Editing a nanobody against an Rrf2 family transcriptional regulator

Our target is an Rrf2 family transcriptional regulator from Elusimicrobia bacterium RIFOXYD2_FULL_34_15, with this sequence: MKLINKDTDCAVRAILYIEKNSNRLVSTSLLNSEFNISRHYLRKILHILQIKRILKSVKGVKGGFLLVRPADKISLIDLVRIFQGEVNLNKCFFKKKICANIKTCPLRKEVKNIERYVVNRLKAVTIAQLSKKSGEKRRKL

Our binder is a nanobody of 113 residues, and it starts out like this: EVQLVESGGGVVQPGGSLRLSCVASRISLRLRFIAWYRQTPGNQRDWLATIDIDGETIYADSVKGRFTVSRDNAKNTVYLQMNSLRPEDTALYYCRDLLYGYWGQGTLVTVSS

The predicted pose of the binder on its target:
């Protein structure tokens, strides 16, 4: 049971790197060297992000990616929805077989409340917030 | 050298419309990512919309359905059409070249009765 899957995690990290390097285009090669992951897998993630209008590629020798909306307008819930669909913690495995009072089930009600809290927290966390925390100096230079 | 110049700001009543223009010197806007921002005193610039090199647009939720970005390549101009204006839309409006970071000087929009 994972709140954030591998695809979402990779997407968040790629977007954070692009945000931190927003003064230039960021190539797939630069991201690959930073994350040490399969180039094919990274291209898949970046392609999905482009289709979903989070980033756009620019062709050419100095080509690469840039964000098409600012980091404070990209929330974790946006990325979870892109790569995992809607957050659904309230899936009844016996829905068709034994669930006689689904509307009044105490367990389902409590899980639904937890789900709502999780969604609201994911909405509140933006790439800009994550970038600010990850970009803070931890040591003196 | 390279400048972005916004124009078309002014005073308008609530519910009114304005069209802002962003014109560039010495560069072609046809091959640029152009974004519109606005700023109220004491706050950071707030992103409104982006038009990409293919002419596709995206909007912040606060202005979606009321504002429209377009580009006229023959006039080297990007427009922000603002409809159904509200007092909270009062701000200094900027255009920006996202790739190279150029900003315009801004044009003031005031929405008041």
């Amino acid at each position: 049971m994972k709140l954030i899957n591998k695809d979402t995690d990779c997407a968040v990290r790629a977007i954070l790197y692009i945000e931190k390097n927003s003064n230039r285009l960021v190539s797939t090669s630069l991201l690959n060297s930073e994350f040490n992951i399969s180039r094919h897998y990274l291209r898949k993630i970046l392609h999905i992000l482009q289709i979903k209008r989070i980033l756009k590629s620019v062709k050419g020798v100095k080509g690469g990616f840039l964000l098409v909306r600012p980091a404070d307008k990209i929330s974790l819930i946006d990325l979870v929805r892109i790569f995992q669909g809607e957050v659904n913690l309230n899936k009844c495995f016996f829905k068709k077989k034994i669930c006689a009072n689904i509307k009044t089930c105490p367990l389902r009600k409590e899980v639904k409340n937890i789900e709502r809290y999780v969604v609201n927290r994911l909405k509140a966390v933006t790439i800009a917030q994550l970038s600010k925390k990850s970009g803070e100096k931890r040591r003196k230079l | 050298e390279v400048q972005l110049v916004e124009s078309g700001g002014g005073v308008v009543q609530p519910g009114g419309s304005l069209r802002l223009s962003c014109v560039a010197s010495r560069i072609s806007l046809r091959l640029r990512f152009i974004a519109w921002y606005r700023q109220t005193p004491g706050n950071q610039r707030d992103w409104l919309a982006t038009i990409d090199i293919d002419g596709e647009t995206i909007y912040a939720d606060s202005v979606k359905g009321r504002f429209t970005v377009s580009r006229d390549n023959a006039k080297n101009t990007v427009y922000l059409q603002m409809n159904s204006l509200r007092p909270e839309d009062t701000a200094l409006y900027y255009c920006r070249d996202l790739l190279y970071g150029y900003w315009g000087q801004g044009t003031l929009v005031t929405v008041s009765s």

Residues are numbered sequentially along each chain, with no antibody numbering scheme. Every structure here is computed, and every statement about binding is inferred from those structures without any measurement.

Let's look at the site. The target's strands present Lys56, Val58, Leu66 and Leu67, and its loops add Arg53, Val68, Arg69, Pro70 and Lys73, so the surface mixes hydrophobic side chains with positive charges. The nanobody meets it with Phe33 from CDR1, Leu99 from CDR3 and much of an acidic CDR2. Its framework joins in too: Asp46 forms a salt bridge with target Lys73, and Trp47 rests against that lysine and target Pro70. We build each candidate from the best design so far, the incumbent, and judge it against that design.

1. We try E56W, and predicted binding to the target drops. In CDR2, the binder's Glu56 lies against target Arg53 and forms a salt bridge with it. With tryptophan, the model finds no reliable placement for the binder. An indole can stack on arginine, but here that apparently fails to make up for losing a flexible, polar partner. We keep the starting design.

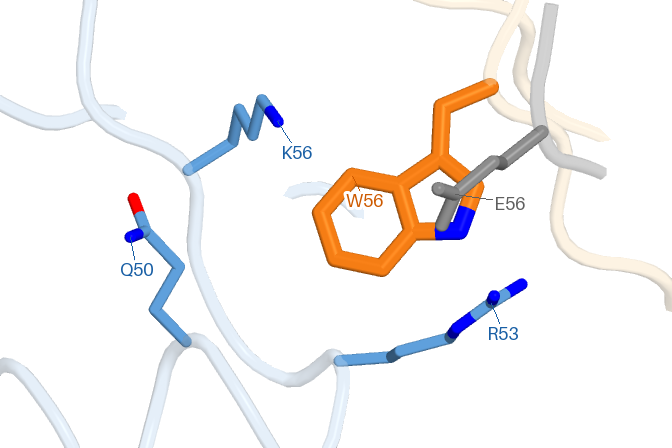
E56W is shown near target Gln50, Arg53 and Lys56, with the old side chain in gray, the new one in orange and the target's residues in blue. In every panel, a dashed line is a polar contact in that particular model; the text counts only contacts that most of the models share.

2. The complex formed by the candidate bearing F33W and D54G is predicted to be looser than the incumbent's. The binder's Phe33 sits against target Lys56, Val58, Leu66 and Val68, while its Asp54, in CDR2, pairs with the charge of that lysine. After the edits, the docking is uncertain. The larger ring may crowd the strands, and glycine cannot form the salt bridge, but this candidate cannot separate those effects.

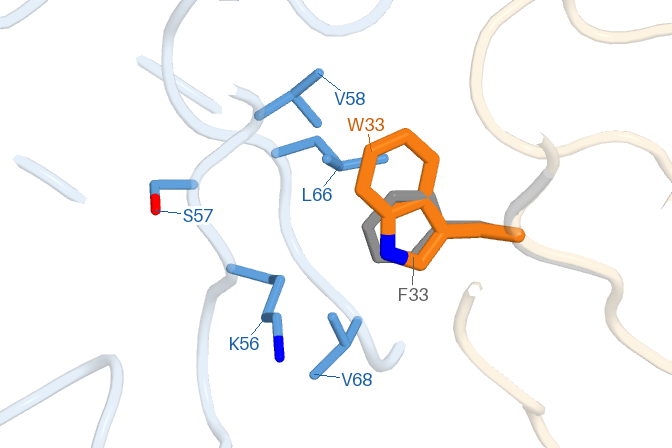
F33W is laid onto the earlier design's pose, beside target Lys56, Ser57, Val58, Leu66 and Val68.

3. Our model suggests that F33I enhances recognition of the target. Isoleucine at this CDR1 position keeps the contacts with target Lys56 and Leu66 and gives up those with Val58 and Val68. Meanwhile, the binder's Leu99 gains contact with target Leu66. A smaller hydrophobic side chain may let the neighbouring loops settle more comfortably, even though it touches less of the target itself. We carry F33I forward.

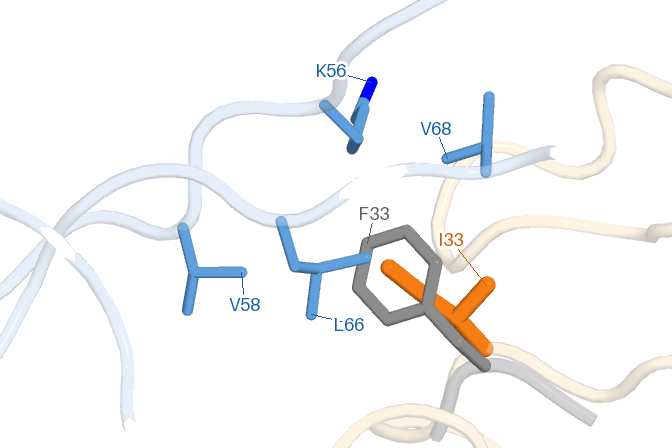
F33I is shown with target Lys56, Val58, Leu66 and Val68.

4. The prediction for D52W is that it makes the nanobody bind far worse. Asp52, in the binder's CDR2, leans on target Lys56 and forms a salt bridge with it, whereas the tryptophan candidate has no dependable pose. The edit removes a charge and adds a great deal of bulk, and either could be responsible.

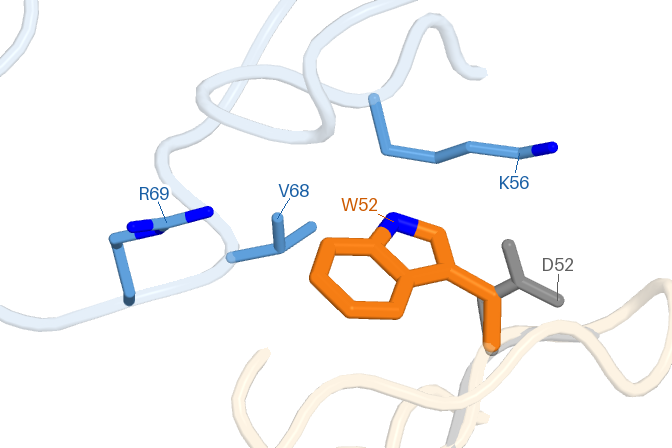
D52W is overlaid on the earlier pose, with target Lys56, Val68 and Arg69.

5. If the binder takes on I58V, its engagement with the target is expected to improve. Its Ile58, in CDR2, contacts target Arg53 and Val68, while valine, one carbon smaller, contacts Arg53 and Arg69. Elsewhere, binder Thr57 loses a backbone hydrogen bond to target Arg53, and binder Leu99 leaves target Leu66. These contacts do not readily explain the gain. The incumbent now carries F33I and I58V.

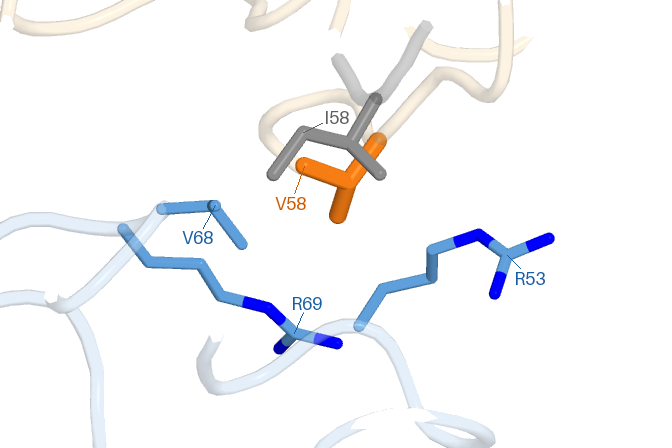
I58V is shown with target Arg53, Val68 and Arg69.

6. We try L98F, and modelled binding falls sharply. The binder's Leu98, in CDR3, only grazes target Leu66, Leu67 and Val68. You might expect a larger hydrophobic group to reach them better, yet with phenylalanine no convincing complex emerges. Light contact need not mean there is room for a rigid ring.

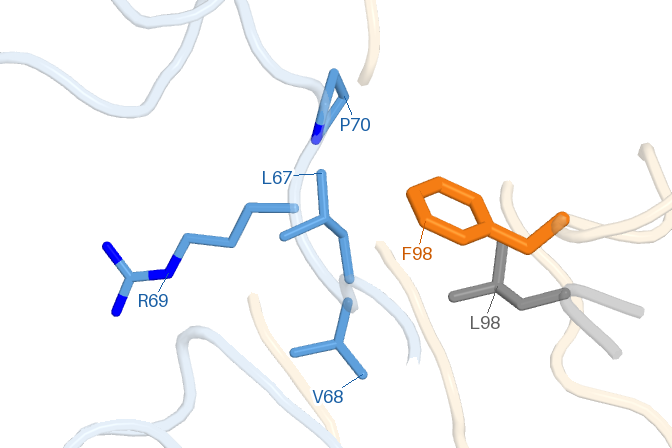
L98F is shown beside target Leu67, Val68, Arg69 and Pro70.

7. With T50K, the computed complex is far looser than the incumbent's. Thr50, in the binder's CDR2, makes a hydrogen bond to the backbone of target Val68, and with lysine the binder's position becomes uncertain. A long, positive side chain is probably a poor substitute for a short hydroxyl-bearing one, especially against an already basic surface.

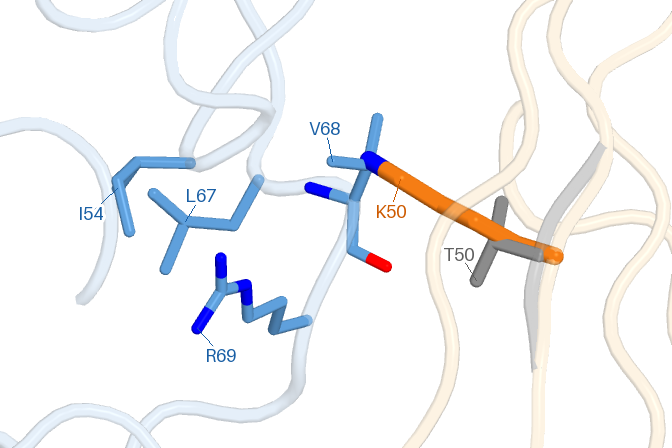
T50K is placed on the earlier pose, near target Ile54, Leu67, Val68 and Arg69.

8. Our model suggests that D52N greatly hinders recognition. Asparagine is nearly the same size as the binder's Asp52, but it cannot form the salt bridge to target Lys56, and the candidate has no well-defined pose. Since this gentle swap fails as tryptophan does, the negative charge looks like the essential feature.

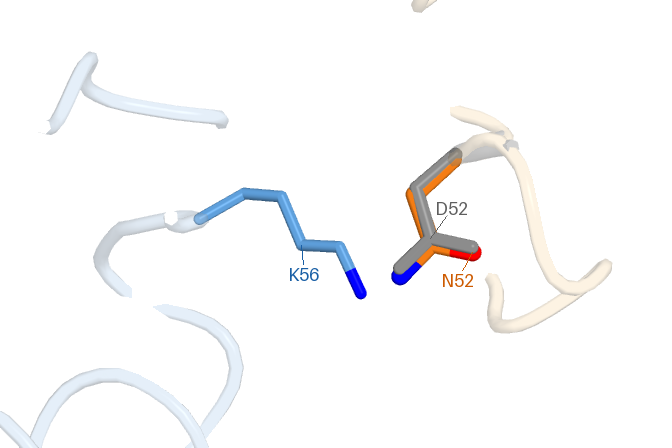
D52N is laid onto the earlier pose, next to target Lys56.

9. D54T is predicted to make the nanobody bind much worse. The binder's Asp54 also forms a salt bridge with target Lys56, and with threonine the model cannot settle on a complex. Here position 54 changes alone, so we can infer that a hydroxyl does not replace its carboxylate, even with binder Asp52 still present.

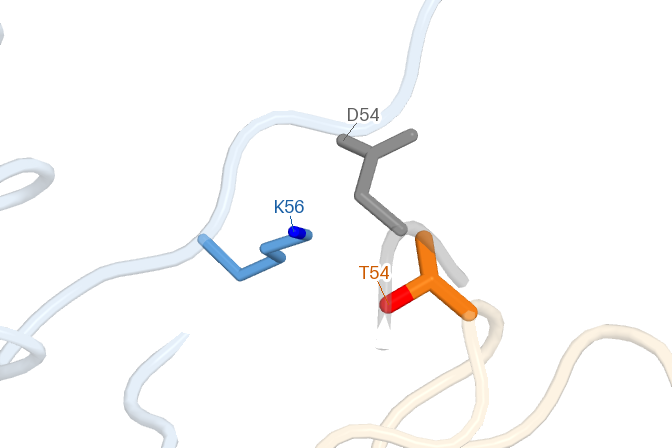
D54T is shown with target Lys56.

10. If the binder takes on T57D and L98P, we expect its engagement to be severely impaired. In the incumbent, Thr57 of CDR2 just brushes target Arg53, and Leu98 of CDR3 skims target Leu66, Leu67 and Val68. The candidate yields no trustworthy pose. Such light contacts explain little: proline may distort CDR3 or aspartate may unsettle CDR2, and we cannot assign the loss to either.

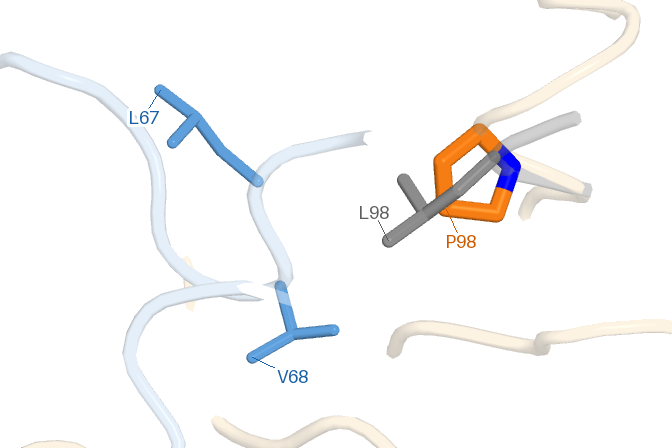
L98P is overlaid on the earlier pose, with target Leu67 and Val68.

11. We try T50S, and binding drops steeply, according to the model. Serine keeps the hydrogen bond that binder Thr50 makes to the backbone of target Val68, so that contact does not explain the result. What serine lacks is threonine's methyl group, which may fill a small space or hold the hydroxyl steady. Together with the lysine candidate, this suggests a position with a very particular fit.

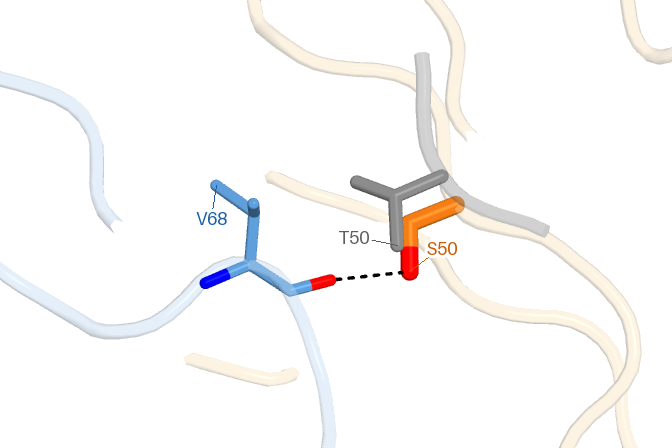
T50S is shown beside target Val68.

12. The complex with the binder bearing D52G, D54S and V58E is predicted to be much looser than the incumbent's. These edits remove the aspartates that pair with target Lys56 and replace the valine lying against target Arg53 and Arg69. Glutamate could in principle pair with those arginines, but no reliable arrangement appears. Losing the aspartates may be enough to account for this, given the earlier single edits.

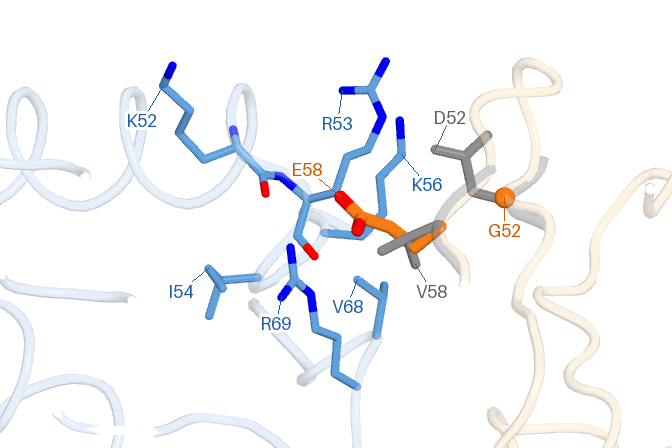
V58E and D52G are placed on the earlier pose, among target Lys52, Arg53, Ile54, Lys56, Val68 and Arg69.

13. Our model suggests that D54W strongly hinders recognition. The binder gives up the salt bridge from Asp54 to target Lys56, and its docking becomes unclear. Small, polar threonine and large, aromatic tryptophan both fare badly here, which points to the missing charge as the shared cause.

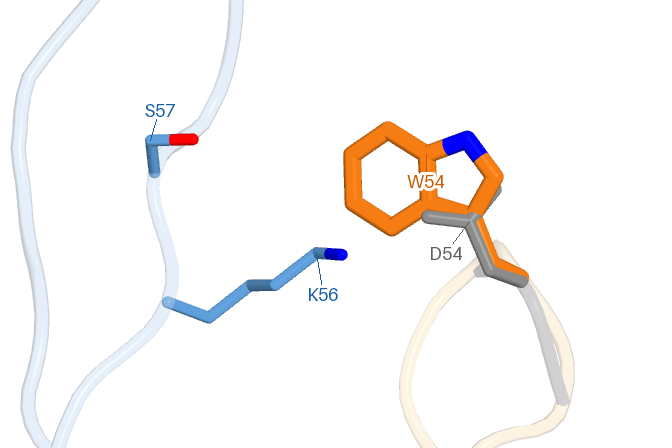
D54W is laid onto the earlier pose, beside target Lys56 and Ser57.

14. The prediction for V58D is far poorer binding. The binder's Val58 nestles against target Arg53 and Arg69, so an acid might seem a natural choice, but aspartate leaves the model without a credible pose. Arginine also offers a hydrocarbon stem and a flat face, and these may suit a small nonpolar neighbour better than a charge that must shed its water.

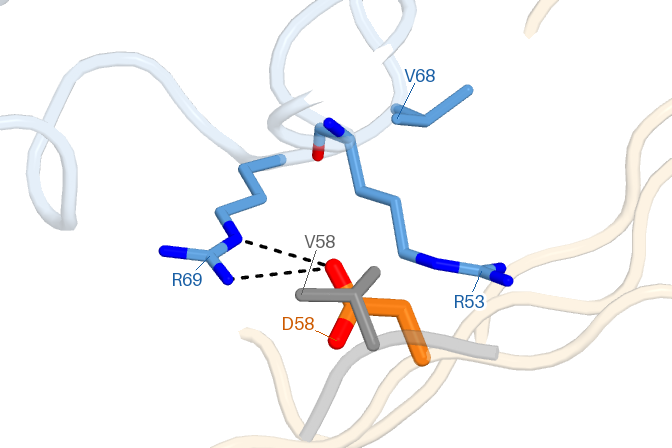
V58D is shown with target Arg53, Val68 and Arg69.

15. If the binder takes on E56Q and L99I, its engagement is predicted to be enhanced. In CDR2, Gln56 stays against target Arg53, with a hydrogen bond in place of glutamate's salt bridge. In CDR3, Leu99 touches target Leu25, whereas Ile99 lies against target Val58, on a strand. Either edit could supply the gain, though this particular salt bridge is evidently dispensable in the pair. Both edits join the incumbent.

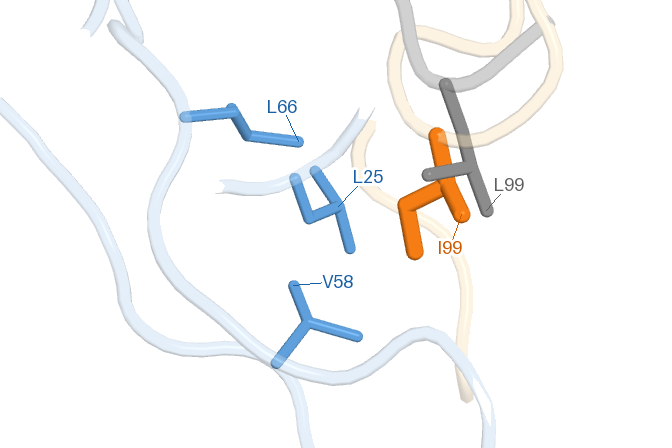
L99I is shown with target Leu25, Val58 and Leu66.

16. We try Q56Y, V58Q and I99F together, and computed binding falls a long way. In the incumbent, Gln56 hydrogen-bonds to target Arg53, binder Val58 contacts target Arg53, Val68 and Arg69, and Ile99 meets the target's own Val58. The candidate cannot be placed with any certainty. Every replacement is larger, so crowding is plausible, but we cannot single out one edit.

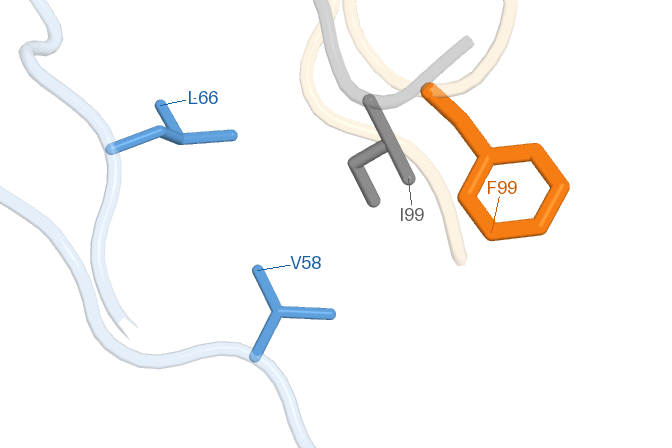
I99F is overlaid on the earlier pose, near target Val58 and Leu66.

17. With L31D, I53T and G101K, the modelled complex is tighter than the incumbent's. Binder position 31, in CDR1, has no lasting contact with the target before or after. Position 53, in CDR2, only brushes target Lys56 in either form, and Lys101, in CDR3, gains a faint contact with target Ser22 that glycine lacks. The contacts do not account for the improvement, which may come from loop shape or a more polar rim. All three edits are kept.

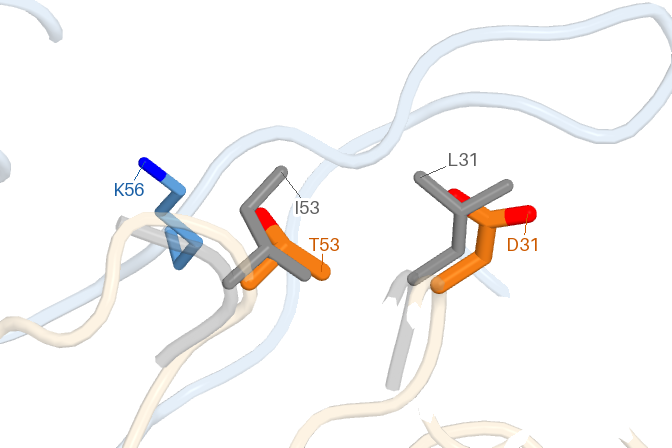
I53T and L31D are shown with target Lys56.

That last candidate is our best design, and it is predicted to bind far better than the starting nanobody, with a confidently modelled interface. It carries L31D, F33I, I53T, E56Q, I58V, L99I and G101K.

Here is its sequence: EVQLVESGGGVVQPGGSLRLSCVASRISLRDRIIAWYRQTPGNQRDWLATIDTDGQTVYADSVKGRFTVSRDNAKNTVYLQMNSLRPEDTALYYCRDLIYKYWGQGTLVTVSS

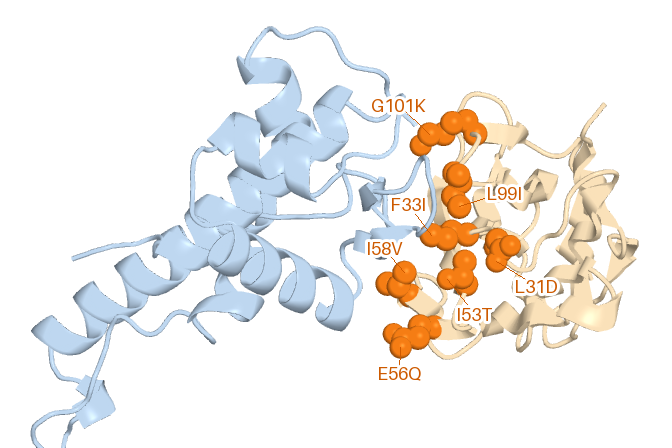
The whole final complex is shown with the target in pale blue, the binder in pale orange and the side chains that differ from the start as orange spheres.

So what does this target want from a binder? The predictions favor aspartate at both binder positions 52 and 54, paired with target Lys56, and threonine at 50, which touches target Val68 and hydrogen-bonds to its backbone. The framework's Asp46 pairs with target Lys73, and its Trp47 lies against target Arg69, Pro70 and Lys73, although no candidate tests either position.

Around these anchors, the predictions favor aliphatic side chains of modest size: Ile33 against target Lys56 and Leu66, binder Val58 against target Arg53 and Arg69, and Leu98 against target Leu66. Binder Ile99, on target Val58, is supported only together with Gln56. That glutamine is not among the main contacts of the final complex, where the backbone of binder Thr57 hydrogen-bonds to target Arg53. The binder's Asp31, Thr53 and Lys101 are likewise supported only as a group.

The predictions argue against neutralizing either aspartate at target Lys56, trimming or lengthening binder Thr50, and putting an acid at binder position 58 merely because arginines are nearby. They also discourage added aromatic bulk, since every candidate here that introduces an aromatic side chain, alone or with other edits, is predicted to bind worse.